Q: The target is a 4Fe-4S Mo/W bis-MGD-type domain-containing protein from Eubacteriales: MVRSMKRELTCIVCPMGCDLTAEIENGQVVSVTGNTCPRGAKYAEQECVHPERVLTTTAVTEDGGVLPVRTDSTVPREKLFDCMAEVNRQKVRLPITVGTVIIEHIAGTEANLIAAKNMERGK

The starting design is a 91-residue minibinder: SEEELKEYFFFEQKALAYEALVKNVENSPEGEVDLKDVKKLIRKVFKREAKGMGVKIESPKEFYERIDMDIDFLVDMLEIEGYKFYDSSNQ

Here is the predicted structure of the unmutated complex.
Amino acid sequence: MVRSMKRELTCIVCPMGCDLTAEIENGQVVSVTGNTCPRGAKYAEQECVHPERVLTTTAVTEDGGVLPVRTDSTVPREKLFDCMAEVNRQKVRLPITVGTVIIEHIAGTEANLIAAKNMERGK
Amino acid sequence: SEEELKEYFFFEQKALAYEALVKNVENSPEGEVDLKDVKKLIRKVFKREAKGMGVKIESPKEFYERIDMDIDFLVDMLEIEGYKFYDSSNQ
Repeated sequence: MVRSMKRELTCIVCPMGCDLTAEIENGQVVSVTGNTCPRGAKYAEQECVHPERVLTTTAVTEDGGVLPVRTDSTVPREKLFDCMAEVNRQKVRLPITVGTVIIEHIAGTEANLIAAKNMERGK
Repeated sequence: SEEELKEYFFFEQKALAYEALVKNVENSPEGEVDLKDVKKLIRKVFKREAKGMGVKIESPKEFYERIDMDIDFLVDMLEIEGYKFYDSSNQ
């Protein structure tokens, strides 16, 4: 019987942190209230329907160390755990520089996993 | 379990915190943002999402310390890439 939903979320696009309410019908945002600018409404529309994220995490290096890594573009939120599984299978070779691609098309997405920090081989 | 839910929560919320940091710098007319303000925003977001996911905040001190650690990690990453932050809370 219920064909609409109400979602409450905090706008993240500026420090104001507006308290947003999105009305969702049949998987689409039909209205947004609480925003003080158009960016808040756009944020709620994307977040409620097709949330995407940059994965930020760490990967194990061949020496047992920890390398900060991230995707070079967003991935669907529902793919984050699949991405993490691929990261956890990596042993990253050193040395490595920022921007080096570690995994191409992670979890079958358009995104690559890249090194987020320069790291030298340990002694 | 409660511990698995908590780890799941922080894993997902760190990705959202990254987006918040980036968008706040990109939307800043000066091209940099005060970490004091963005940390306040991110803490607000984490509190709302924890309530929505049923994650209990048994130790507010430990909860906020974990958030700050995640933010510091992300800021270090973003500064390497040229994003600019300052912290007026050190004044």

How does it sit?

A: Binder helix 1 runs from the target's L80/F81/M84 patch past R53 to its I12–P15 loop. Helix 2 meets that loop and target T10 and D19, while helix 3 lies against target T56, P68 and R70. Every structure and effect on binding here is a computational prediction, not a measurement.

Q: Binder K23 rests against target V13. Could K23A give a tighter hold?

A: No, the predicted hold stays similar. Alanine still reaches V13, so the long side chain seems dispensable. The parent sequence, the best design so far, stays unchanged.

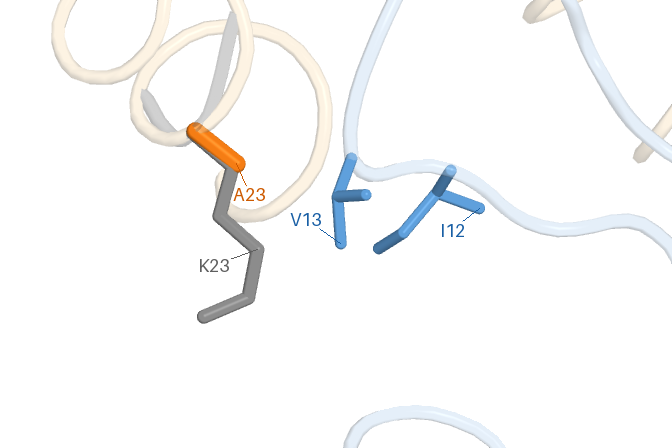
K23A beside target I12 and V13, with the old side chain gray, the new one orange and target residues blue. Here and below, any dashes link polar atoms that lie close in one sampled model; some don't hold up in repeat predictions, and the text doesn't count them.

Q: Binder A15 touches target R53, Y18 meets target V54, T56 and R70, and I80 meets target K117. Is A15S/Y18R/I80V worse at binding than the parent sequence?

A: No, it is predicted to be equivalent. Serine and valine keep their partners. Arginine loses T56 and puts positive charge near R70, without an evident net cost.

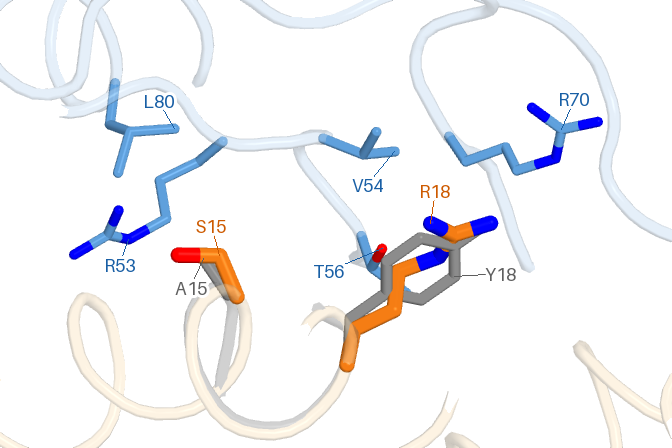
Y18R and A15S near target R53, V54, T56 and R70.

Q: Binder K14 grazes target T56 and T57, N27 contacts target R39 and the V13 backbone, and I80 meets target K117. Would switching to K14Q/N27E/I80L improve our hit?

A: No, it is computed as a lateral move. Glutamine hydrogen-bonds to T56, and leucine keeps K117. Glutamate trades the V13 hydrogen bond for an R39 salt bridge, so gains and losses may cancel.

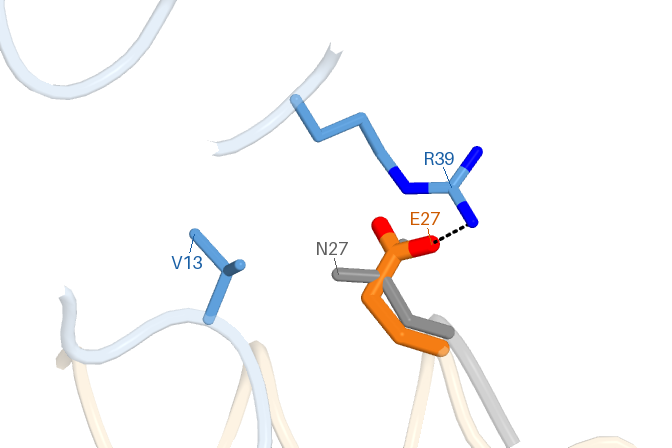
N27E beside target V13 and R39.

Q: Binder L16 touches target R53, R48 bonds to target L9, T10 and D19, and E81 pairs with target R70. With L16Y/R48M/E81D, would the complex be more or less stable?

A: About equally stable, by prediction. Tyrosine adds target I12, Y43 and E47, and aspartate keeps the R70 salt bridge. Methionine forfeits arginine's polar bonds, perhaps offsetting the extra packing.

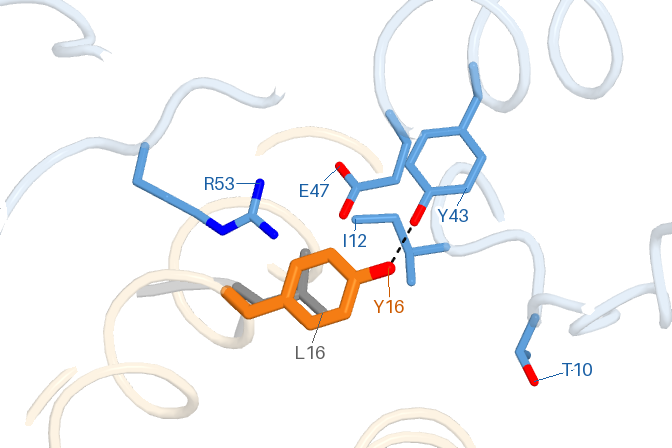
L16Y among target I12, Y43, E47 and R53.

Q: Binder N24 hydrogen-bonds to the target's I12 backbone, D37 touches target P15, and K44 bonds to target G17 and D19. After N24G/D37K/K44E, does it bind more or less avidly?

A: Less avidly, the prediction suggests. Positions 24 and 37 only graze the loop, and 44 disengages. Lost polar bonds and a charge reversal near acidic D19 are plausible causes, though no mutation is isolated.

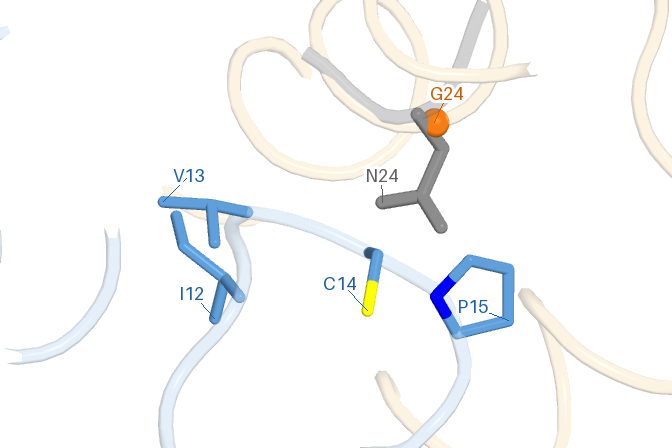
N24G beside target I12, V13, C14 and P15.

Q: Binder E12 forms a salt bridge with target R77. Could E12D tighten the hold?

A: Yes, a tighter hold is predicted, and this variant becomes the parent sequence. Aspartate pairs with both target R53 and R77, so the shorter side chain probably places its charge better. Binder Y18 also gains a hydrogen bond to target R70.

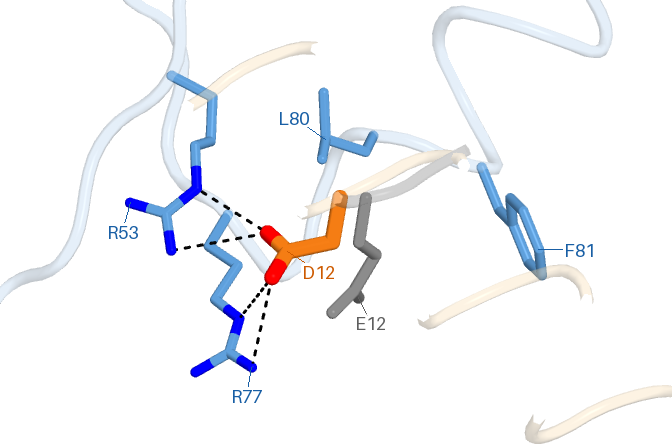
E12D near target R53, R77, L80 and F81.

Q: Binder N24 bonds to the target's I12 backbone and touches its C14 and P15. Is N24S a worse binder than the parent sequence?

A: No, it is modelled as equivalent. Serine retains only P15, suggesting that this backbone bond is dispensable by itself.

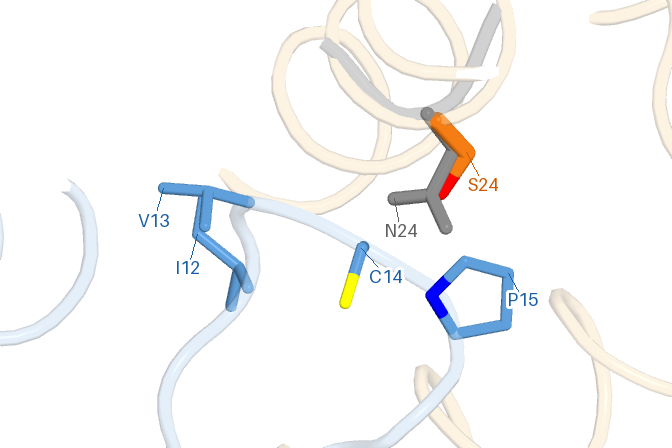
N24S beside the target's I12–P15 loop.

Q: Binder F11 nestles among target L55, L80, F81 and M84, A15 touches target R53, and G52 has no lasting contact. Would adopting F11I/A15S/G52N improve our hit?

A: Yes, it is a predicted improvement, and all three join E12D in the parent sequence. Isoleucine keeps only M84, but serine hydrogen-bonds to the target backbone at V54 and T56, and asparagine at E8. These bonds may outweigh the lost packing. The credit cannot be divided, and A15S also appears in an earlier neutral variant.

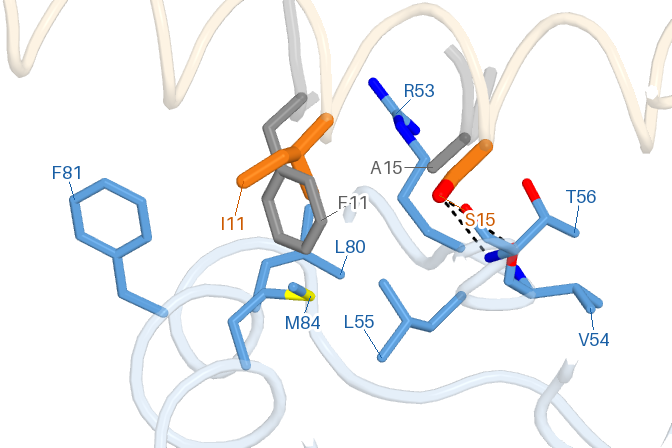
F11I and A15S near target R53–T56, L80, F81 and M84.

Q: Binder I11 touches target M84, S15 holds those backbone bonds, and E19 meets target I12. Would I11M/S15P/E19K make the complex more or less stable?

A: About equally stable, as computed. Proline gives up serine's bonds, while methionine adds target L80 and F81, possibly compensating. Lysine pairs with target E47 but also approaches the target's positive R53.

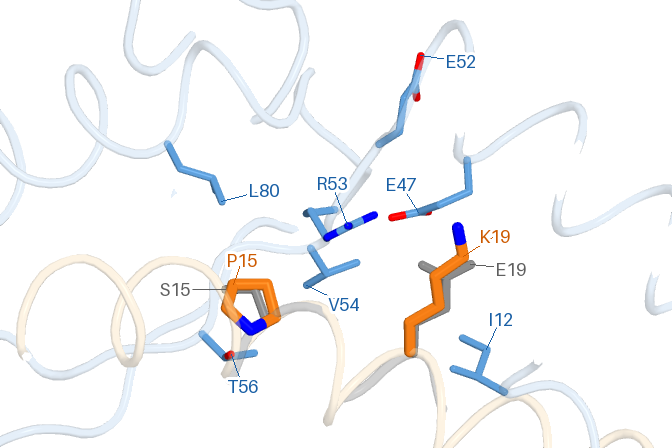
S15P and E19K near target I12, E47, R53, V54 and T56.

Q: Binder D12 bridges target R53 and R77, R43 has no regular partner, and I80 leans on target K117. After D12E/R43Y/I80D, is binding more or less avid?

A: Far less avid, by prediction. Glutamate keeps both salt bridges, tyrosine stays unengaged, and aspartate 80 scarcely reaches K117. Binder S15 loses its bond to target T56, and binder L16 and V45 leave target I12. The longer acid may shift the fit, though I80D could also contribute.

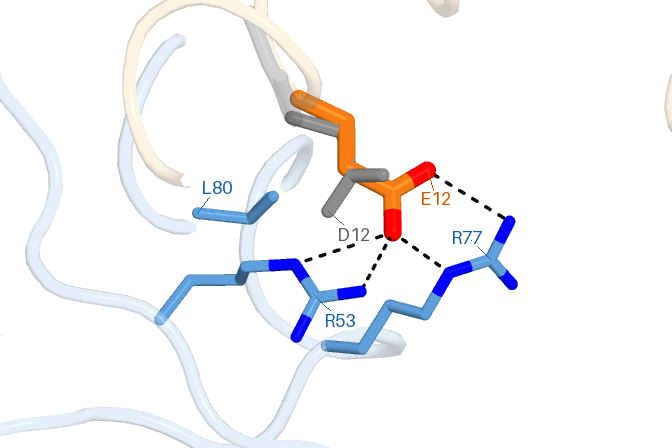
D12E beside target R53, R77 and L80.

Q: Binder Y8 contacts target R77, L80 and F81, I11 meets target M84, and D12 bridges the two target arginines. Could Y8E/I11Y/D12E strengthen the hold?

A: No, the expected hold is far looser. Position 8 keeps only F81, tyrosine 11 touches M84, and position 12 loses both salt bridges. The bond from binder S15 to target T56 again disappears. Two large setbacks now share D12E, which implicates it without isolating it.

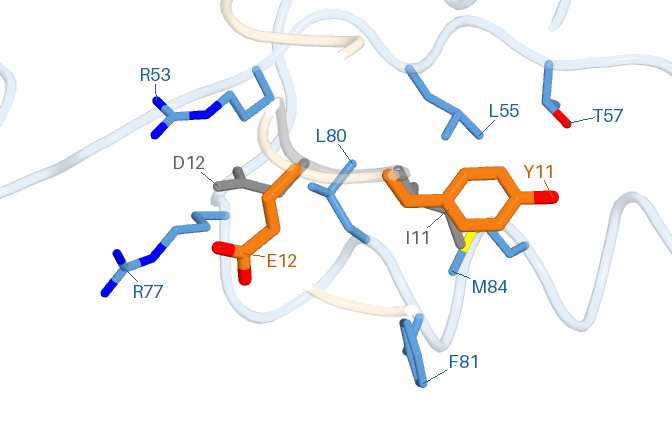
D12E and I11Y near target R53, R77, L80 and M84.

Q: Binder K23 lies against target V13. Does K23L bind worse than the parent sequence?

A: No, predicted binding is equivalent. Leucine adds target I12, but extra packing here apparently matters little.

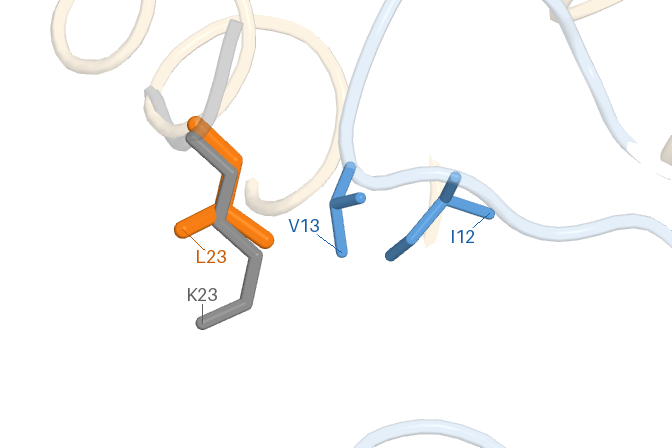
K23L beside target I12 and V13.

Q: Binder I80 rests on target K117. Would switching to I80V alone improve our hit?

A: No, the modelled change is lateral. Valine leaves K117 and merely brushes target V98 and A116, so the original contact probably contributes little.

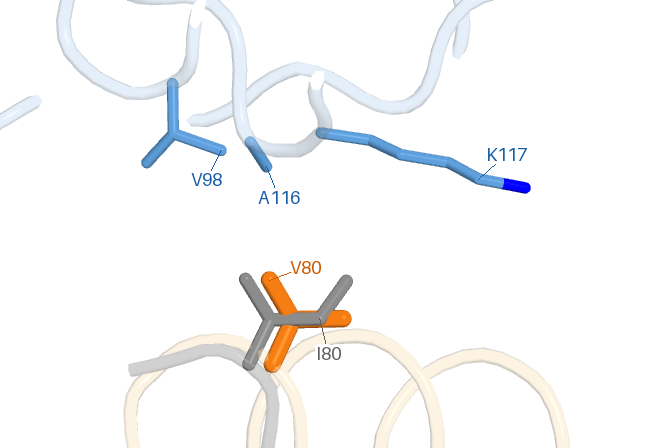
I80V near target V98, A116 and K117.

Q: Binder L16 touches target I12 and R53, K23 meets target V13, and F73 covers target T58 and P68. With L16P/K23V/F73N, is the complex more or less stable?

A: Far less stable, by prediction, and the binder's placement is too uncertain to read contacts. Proline may disrupt helix 1, and asparagine may sacrifice the ring's packing.

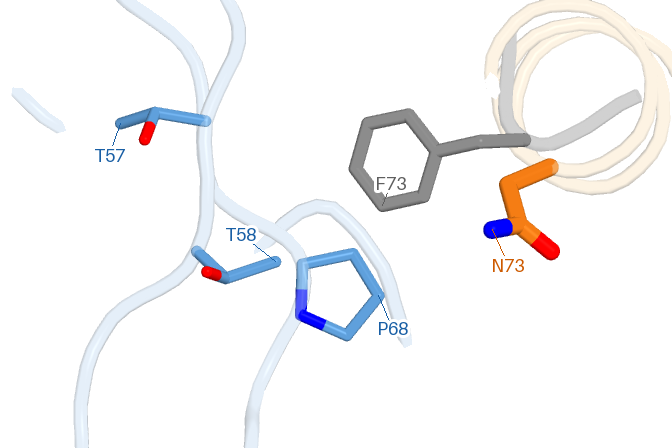
F73N near target T57, T58 and P68, with the variant laid onto the parent sequence's pose.

Q: Binder E2 and R43 lack steady partners, while N24 contacts target I12 and C14. After E2Q/N24T/R43Y, does it bind more or less avidly?

A: Apparently neither, as computed binding looks unchanged. Threonine touches target C14 and P15, which seems sufficient, and the other two remain unengaged.

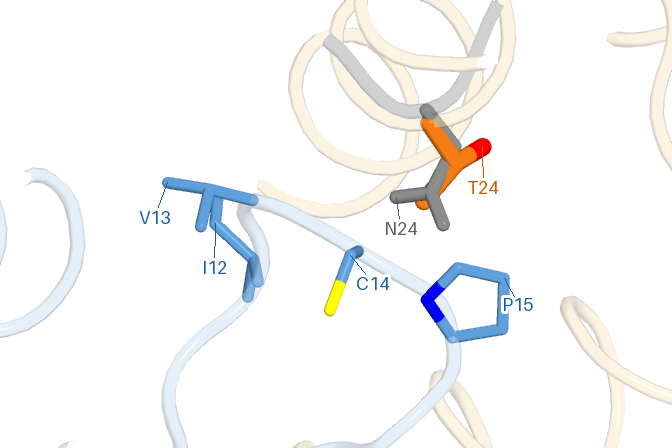
N24T beside the target's I12–P15 loop.

Q: Binder Y8 hydrogen-bonds to target R77 and covers the target's L80 and F81. Could Y8Q give a tighter hold?

A: No, the predicted hold stays similar. Glutamine retains only F81, and the contacts don't explain why that costs so little.

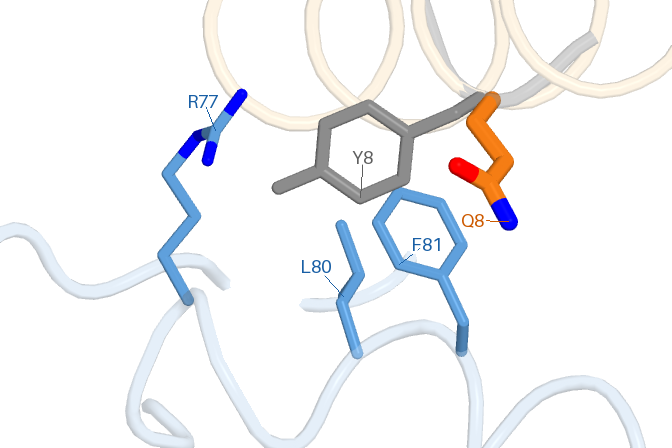
Y8Q near target R77, L80 and F81.

Q: Binder E4 grazes target F81, K23 meets target V13, and F73 touches target T58 and P68. Is E4V/K23R/F73W worse than the parent sequence?

A: No, its computed binding is equivalent. Valine settles against F81, arginine keeps V13, and tryptophan adds target T57. Binder M77 loses target R70, perhaps balancing those gains.

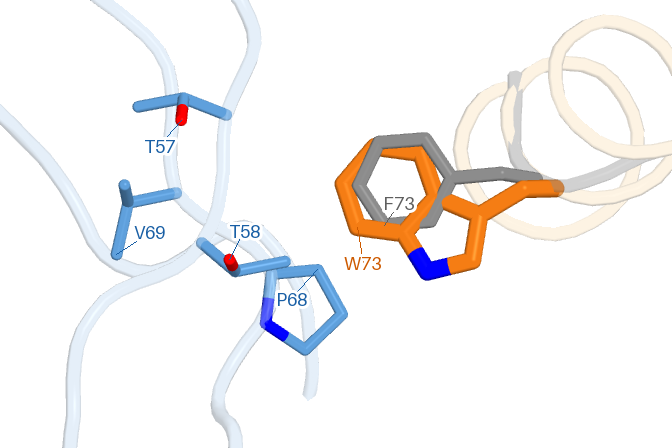
F73W near target T57, T58, P68 and V69.

Q: Which design is best overall?

A: The one carrying F11I/E12D/A15S/G52N, predicted to bind far better than the start, with a confidently modelled interface: SEEELKEYFFIDQKSLAYEALVKNVENSPEGEVDLKDVKKLIRKVFKREAKNMGVKIESPKEFYERIDMDIDFLVDMLEIEGYKFYDSSNQ

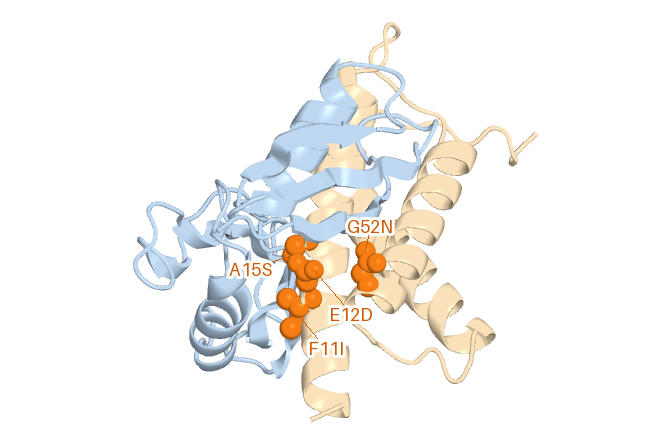
The final complex, with the target pale blue, the binder pale orange and side chains that differ from the start as orange spheres.

Q: What does this target want from a binder?

A: The predictions most clearly favor aspartate at binder position 12, pairing with target R53 and R77. They also favor binder I11, S15 and N52 as a set, with the two small polar side chains bonding to target backbone.

Less certainly, they favor keeping binder K44 positive near target D19, a helix-compatible residue at binder 16 against target I12 and R53, and an aromatic at binder 73 over target T58 and P68. Binder position 23 accepts varied side chains, 24 accepts serine or threonine, 8 glutamine, and 80 valine or leucine. Extra packing does not reliably raise predicted affinity.

The predictions argue against returning to glutamate at 12. They also disfavor the combinations containing L16P with F73N, or N24G with charge reversals at 37 and 44, although the blame within each remains unresolved.